# Minibinder design against a thioesterase domain-containing protein

Target, a thioesterase domain-containing protein from Sphingomonadales: MAEGPWAGWSCWTDTAPGTFLDSAIGTSYSRSDAADRATVMLESRPSHANRLGLLHGGLLAAFADHAYFAALAAMGRPEQAAAVTVDLGMQYCGSGKIGPVLRAEVELLRETGRLMFLRLTVFQDDDLIAASNATVRKAPEARKPLSK

Starting binder: SERERRRERLRREHKRLADRGGRWLERLERGEADEDEGREIIREFKEVARAFGLPDDYLAEFVTQQMNFAASELGVPVSKENLARLHELARRL

This is the structural model for those sequences.
Amino acid sequence: MAEGPWAGWSCWTDTAPGTFLDSAIGTSYSRSDAADRATVMLESRPSHANRLGLLHGGLLAAFADHAYFAALAAMGRPEQAAAVTVDLGMQYCGSGKIGPVLRAEVELLRETGRLMFLRLTVFQDDDLIAASNATVRKAPEARKPLSK
Amino acid sequence: SERERRRERLRREHKRLADRGGRWLERLERGEADEDEGREIIREFKEVARAFGLPDDYLAEFVTQQMNFAASELGVPVSKENLARLHELARRL
């Protein structure tokens, strides 16, 4: 098969039709950069635009939220697929355009027994578009029956 | 610690199964995949996912996505048709 531009990346695409990932965000790609760093890429498309034809702030927030989980998987934490975002902060640093790829550079700042603290920055080429931080709560271990 | 060692063993097993699954998806794209082999990979993968504590109603999606990641890393773009076939097979098992 011919190699695409994303060889070596994990492809995040919807396996069931009509999910939020498929309909709102679209296909994204992730790659580990280090044990605590990963890159997540999203091709922008017309449906991501606000009324001015620029990247919608809601799309950027949704992409950031997704990128944290894509990054955790790339960093070798596949079990965190069931983790949940406890909080998510966004700073919209610049206007984004439709066309150029969105690049999220994700850092795992600290991992405790129950929590992960992360941040990311979104670029298009060298343009700073957004910054974000998040706290993610790990899924509990296999549930034990309550007793007594 | 014992918990850390268990987690590391599960992560290694996950990687092994993801790699096998990605190569199986490559063969599926060529029309050369053995369905019995695919079922075996999926069953083992679902056991690892359960051991991670993932919910039962998410296992098929998780396994499908993890196998697709491995195929993508090999440079094999998996068709939506074959992803749907994999997902359906994983749901039945």

All structures here, and all verdicts on how an edit affects binding, are computed rather than measured.

## The nonpolar patch and the strand contacts

If the binder undergoes Phe62Asp and Pro77Thr, its complex with the target is predicted to form far less readily. In the parent, meaning the best design so far, Phe62 of helix 3 rests on the target's loop residues Pro78 and Ala81, while the binder's loop residue Pro77 has no lasting contact. The edited binder cannot be placed reliably on the target. Putting a carboxylate against a nonpolar patch is a likely cause, though the two edits are not separated. Neither is kept.

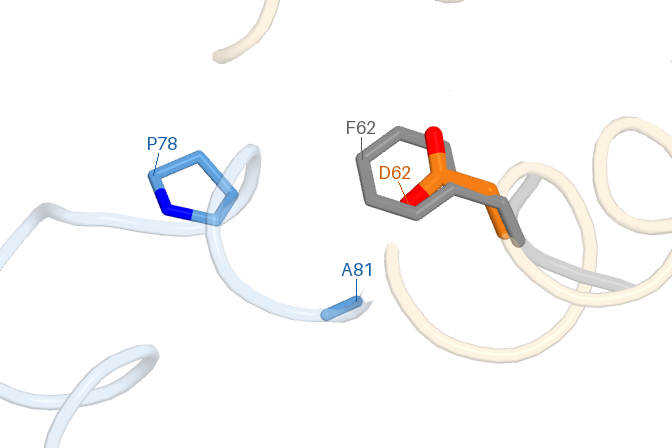
Phe62Asp, with the old side chain in gray, the new one in orange, and target Pro78 and Ala81 in blue. Dashes in these pictures mark polar contacts in a single prediction; the text counts only contacts that most of the models share.

With Phe52Met, Glu61Tyr and Leu83Ser, the binder is expected to grip the target far worse. In the parent, Phe52 of helix 2 lies against target Pro78 and Glu79, Glu61 of helix 3 hydrogen-bonds to target Thr15, and Leu83 of helix 4 grazes target Thr13. No dependable bound arrangement emerges for this design. Losing the ring at position 52 or the nonpolar bulk at 83 could matter, but no single edit can be blamed, and the parent stays.

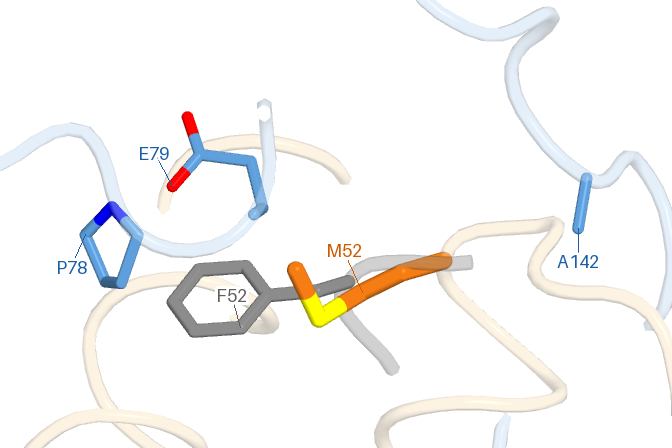
Phe52Met beside target Pro78, Glu79 and Ala142.

According to the structural model, Glu44Ala, Asn68His and Glu73Gln together increase binding to the target. On binder helix 3, Asn68 hydrogen-bonds to the backbone of the target's strand residue Cys11, whereas His68 packs against that residue. Binder Gln73 retains the glutamate's backbone hydrogen bonds with target Gly8 and Trp9 and its bond to Ser10, and adds packing against Gly8 and Trp9. A neutral amide may settle against this uncharged stretch more easily than a carboxylate. Position 44, on helix 2, has no steady contact in either form. The credit belongs to the set, and all three edits pass into the new parent.

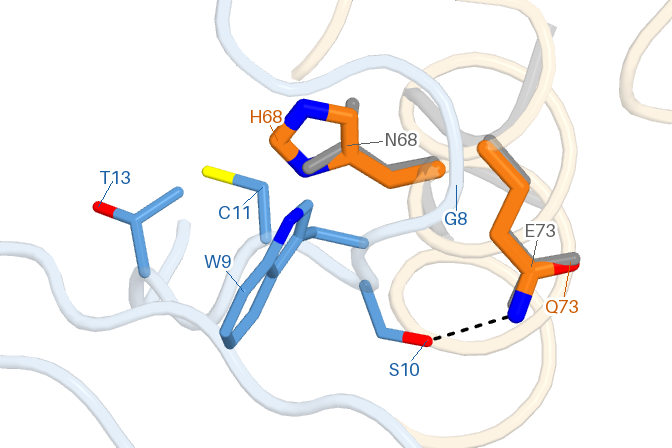
Glu73Gln and Asn68His along target Gly8, Trp9, Ser10, Cys11 and Thr13.

Pro55Glu, Gln65Trp and Gln66Ile versus the parent: far weaker in the prediction. The original residues only brush the target, the loop's Pro55 at target Ala82, and helix 3's Gln65 at target Trp12 and Asp14 and Gln66 at target Pro78. The model finds no convincing fit after the edits. Light contact need not mean spare room, and the large indole at position 65 may crowd the target, although the other edits could contribute. All are dropped.

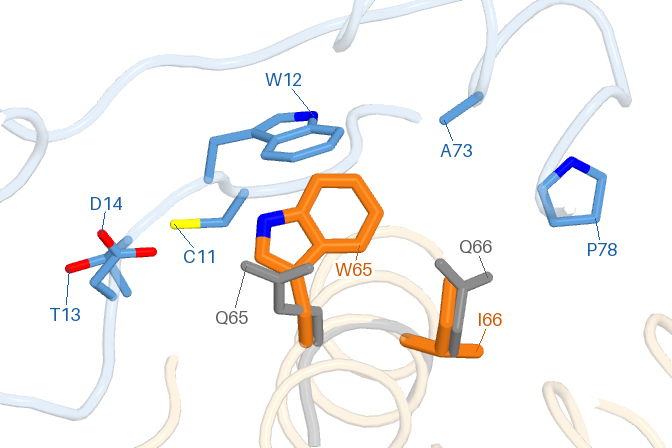
Gln65Trp and Gln66Ile laid onto the parent's pose, near target Cys11, Trp12, Thr13, Asp14, Ala73 and Pro78.

Next to the parent, the design with Gly53Ile, Phe69Val and Ser72Ile is predicted to bind far worse. On the parent's helix 3, Phe69 covers target Ser10, Cys11 and Trp12, and Ser72 hydrogen-bonds to the target backbone at Trp9 and Cys11. The binder's loop residue Gly53 skims target Pro140 to Ala142. Where the edited binder would sit is uncertain. Isoleucine lacks serine's hydroxyl and cannot adopt all of glycine's backbone shapes, and valine covers less than phenylalanine, so several causes are plausible. The parent is retained.

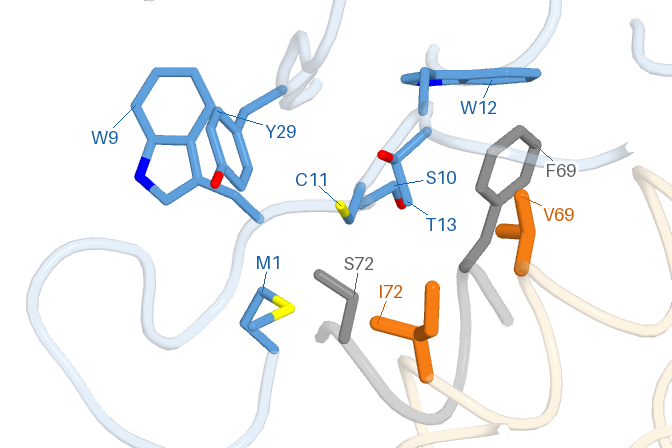
Ser72Ile and Phe69Val with target Met1, Trp9 to Thr13, and Tyr29.

## Helices 1 and 3 against the target's loops

With Arg7Leu, the binder may well bind the target more avidly, by the model's estimate. Arg7, on binder helix 1, forms a salt bridge with target Glu141, whereas Leu7 leans on target Glu79. Exposed salt bridges often contribute little because water competes for both charges, so packing against the glutamate's carbon atoms may be worth more here. Leu7 is carried forward.

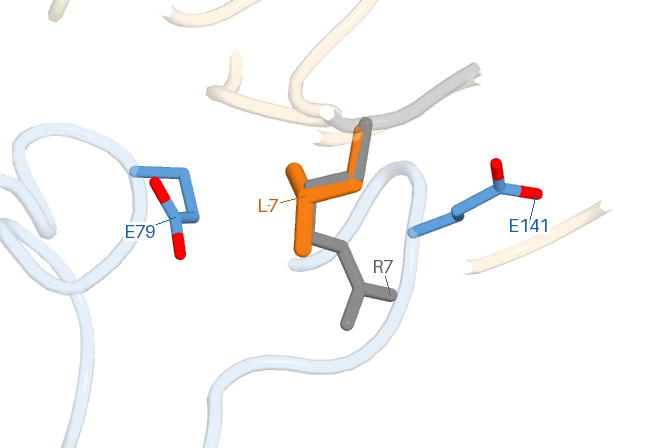
Arg7Leu with target Glu79 and Glu141.

If the binder takes on Gln65Tyr, the complex is expected to form far less readily. In this parent, Gln65 hydrogen-bonds to the backbone of target Thr13. With tyrosine there, the model cannot settle on a binding position. This single edit echoes the earlier design containing Trp65 and suggests that the site suits a slim, flexible polar side chain better than an aromatic ring. Gln65 stays.

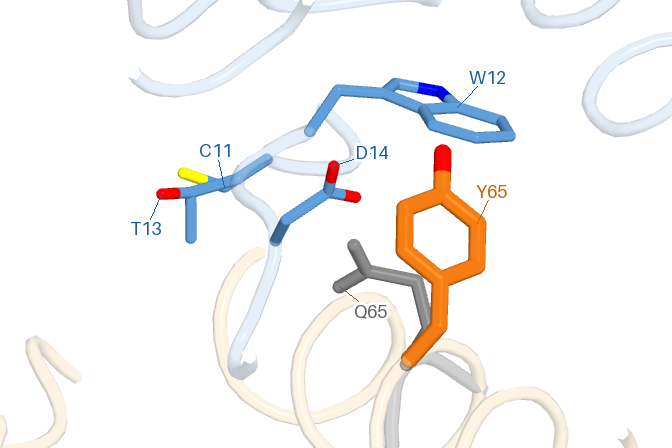
Gln65Tyr laid onto the parent's pose, beside target Cys11, Trp12, Thr13 and Asp14.

With Gln66Met, the modelled binder grips the target worse. Both side chains make only glancing contact with target Pro78, so the more hydrophobic methionine gains no packing. Further along helix 3, binder Gln73 stops packing against target Gly8. The contacts at position 66 itself do not explain the decline, and the edit is discarded.

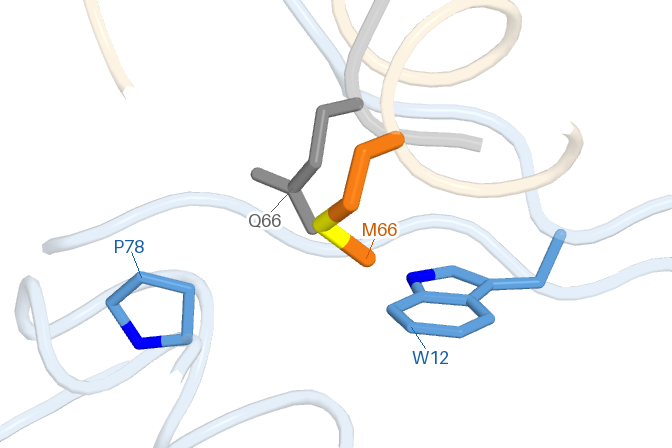
Gln66Met near target Trp12 and Pro78.

According to the model, Glu61Gln leaves binding essentially unaffected. Binder Glu61 hydrogen-bonds to target Thr15 but also sits near the negative charge of target Asp14. Gln61 loses the bond and only grazes Asp14. Relief from repulsion may roughly offset the lost hydrogen bond. The parent keeps Glu61.

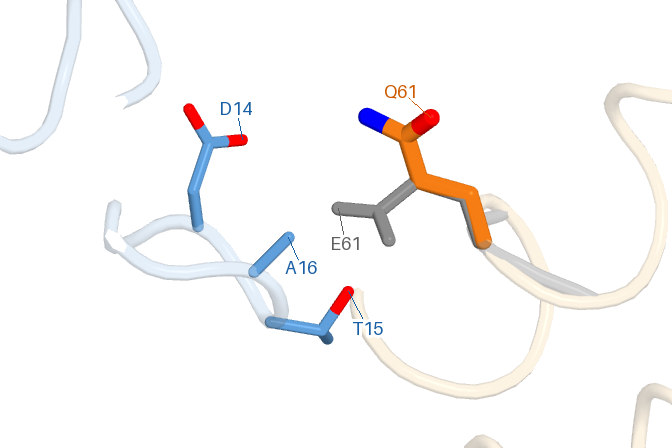
Glu61Gln beside target Asp14, Thr15 and Ala16.

Phe62Tyr versus the parent: much weaker computed binding. Binder Phe62 packs against target Pro78 and Ala81. Tyr62 keeps the Ala81 contact but trades packing on Pro78 for a hydrogen bond to its backbone. Meanwhile, binder Arg11 loses its bond to the backbone of target Gly76, and binder Gln73 its packing on target Gly8. Accommodating the hydroxyl may shift the binder enough to cost more than the new bond returns. Phe62 stays.

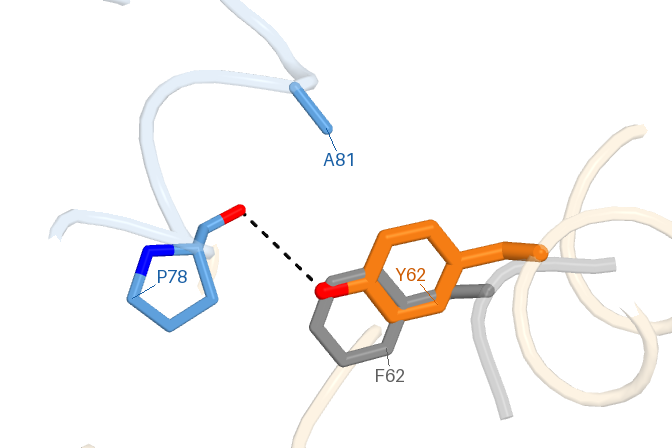
Phe62Tyr against target Pro78 and Ala81.

Compared with the parent, the design with Leu7Arg and Glu61Asn is predicted to bind worse. Binder position 7 gives up its packing on target Glu79 and regains the salt bridge with target Glu141. The shorter Asn61 scarcely reaches target Thr15 and makes no hydrogen bond to it. The result agrees with the earlier preference for Leu7, though Asn61 may share the blame. Neither edit is kept.

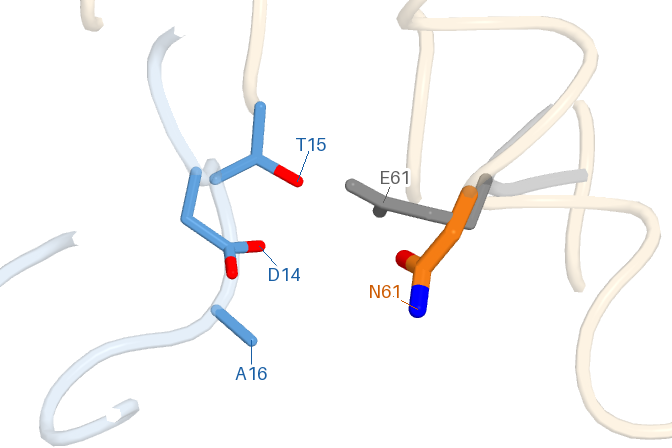
Glu61Asn beside target Asp14, Thr15 and Ala16.

## The rim and the aromatic contacts

With Gly38Ala and Pro77Val, the binder is predicted to bind the target more avidly. Position 38, on binder helix 2, has no steady target contact before or after. In the binder's loop, Val77 just reaches target Gly4, where proline had no lasting contact. So faint a touch hardly explains the gain. Alanine may stabilize the helix, and removing proline may let the loop adjust, but neither effect is isolated. Both edits enter the parent.

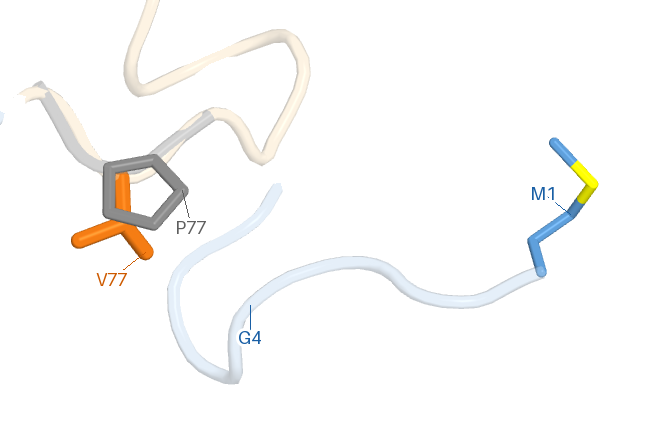
Pro77Val near target Met1 and Gly4.

If this new parent undergoes Phe62Tyr, its complex is expected to form less readily. Phenylalanine's packing against target Pro78 and Ala81 dwindles to a light touch with tyrosine, and binder Ser72 loses its hydrogen bond to the backbone of target Cys11. The penalty is smaller than before, but both backgrounds suggest that this patch prefers a ring without a hydroxyl. The edit is again dropped.

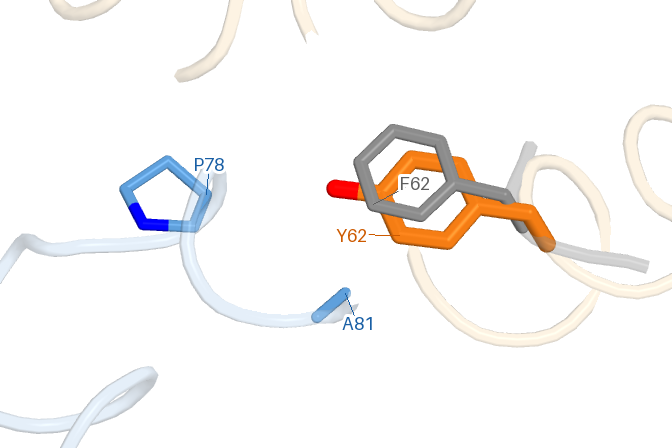
Phe62Tyr with target Pro78 and Ala81.

With His68Tyr, Phe69Ala and Gln73Glu, the binder's predicted grip is about the same. Binder Ala69 contacts only target Ser10, giving up Cys11 and Trp12, while binder Tyr68 extends the packing on target Cys11 to Thr13. Binder Glu73 keeps the glutamine's hydrogen bonds and packs against target Ser10 instead of Gly8. The backbone of target Cys11 loses its bond to binder Ser72 and gains one from binder Gln65. These gains may compensate for the missing ring, so Phe69 appears dispensable in this combination. The parent is unchanged.

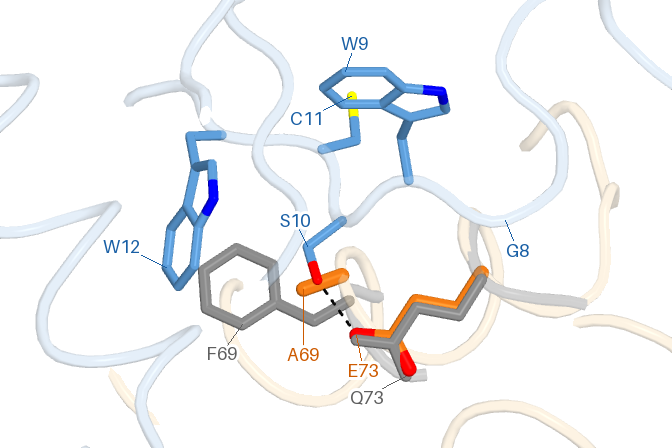
Gln73Glu and Phe69Ala along target Gly8, Trp9, Ser10, Cys11 and Trp12.

In the structural model, Arg11Lys with Phe69Leu decreases binding. Binder Lys11 preserves the hydrogen bond to target Gly76 and the salt bridge with target Glu79, and avoids arginine's close approach to the positive target Arg77. Binder Leu69 still covers target Ser10 to Trp12. Elsewhere, binder Gln73 loses its backbone bond and packing with target Gly8, and binder Gly75 its backbone bond with target Gly4. Those losses may outweigh new packing by binder Leu54 on target Ala81 and by Gln73 on target Ser10. Which edit is responsible is unclear, and neither is kept.

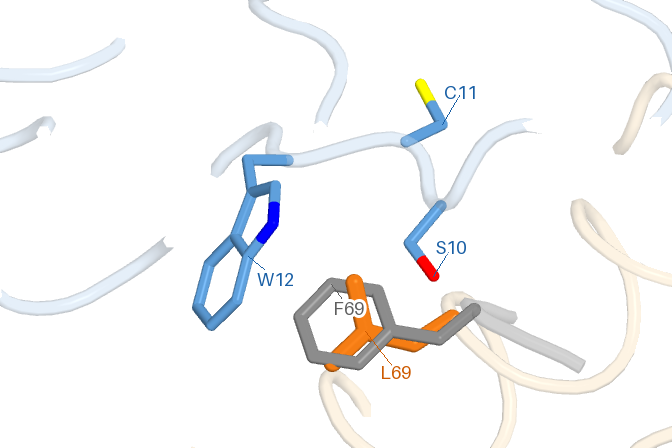
Phe69Leu against target Ser10, Cys11 and Trp12.

Leu83Gly versus the parent: weaker, as modelled. Leu83, on binder helix 4, lightly touches target Thr13 and Thr15, while glycine makes no steady contact. The surroundings rearrange. Binder Glu61 leaves target Asp14 and Thr15 for Ala16, binder Gln65 packs against Thr15, binder Lys80 forms a salt bridge with Asp14, and binder His68 comes off target Cys11. Glycine removes bulk and tends to destabilize helices, so leucine may serve mainly to hold this side of the binder in shape. Leu83 stays.

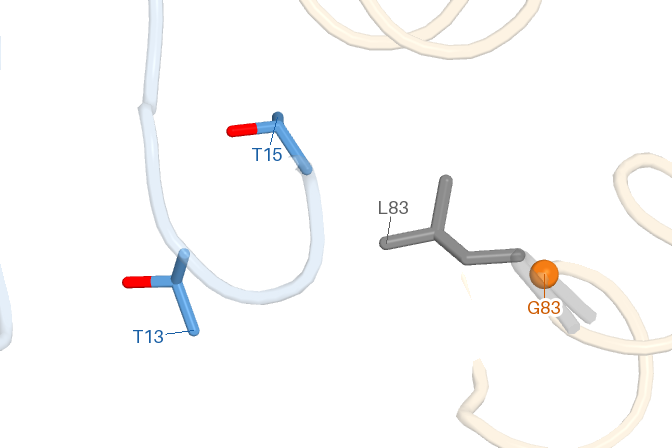
Leu83Gly near target Thr13 and Thr15.

## The interface as a whole

The best design carries Arg7Leu, Gly38Ala, Glu44Ala, Asn68His, Glu73Gln and Pro77Val, and is predicted to bind far better than the starting binder, with a confidently modelled interface.

Its sequence: SERERRLERLRREHKRLADRGGRWLERLERGEADEDEAREIIRAFKEVARAFGLPDDYLAEFVTQQMHFAASQLGVVVSKENLARLHELARRL

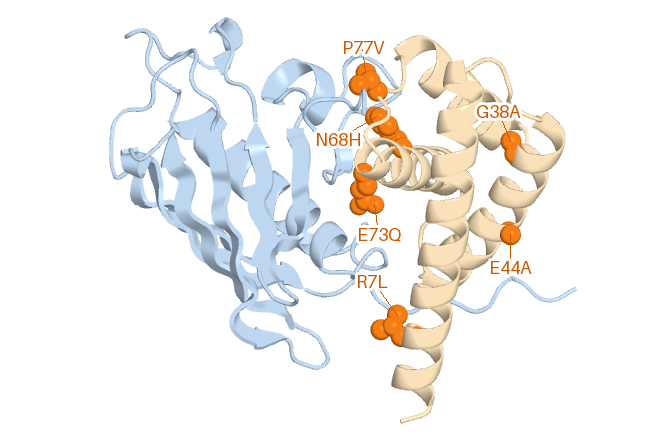
The whole final complex, with the target in pale blue, the binder in pale orange, and side chains that differ from the start as orange spheres.

Against the target's loop from Gly76 to Ala82, the predictions favor nonpolar packing from binder Leu7, Phe52, Leu54 and Phe62, alongside His14 and a positive residue at position 11 that pairs with target Glu79. Single edits support leucine over arginine at 7 and phenylalanine over tyrosine at 62. The other assignments rest on contacts or combined edits.

Along target Gly8 to Trp12, they favor backbone hydrogen bonding with close packing. The binder supplies a small hydroxyl side chain at 72, glutamine at 73 and rings at 68 and 69, although one combination tolerates Ala69 and Glu73 alongside Tyr68. Binder position 61 accepts glutamate or glutamine, and Ala38 with Val77 is favored despite making little contact.

The predictions argue against polar or charged groups at binder position 62, aromatic bulk at 65, methionine at 66 and glycine at 83. They also advise caution with edits that look harmless locally but loosen the binder's hydrogen bonds to the target's backbone elsewhere.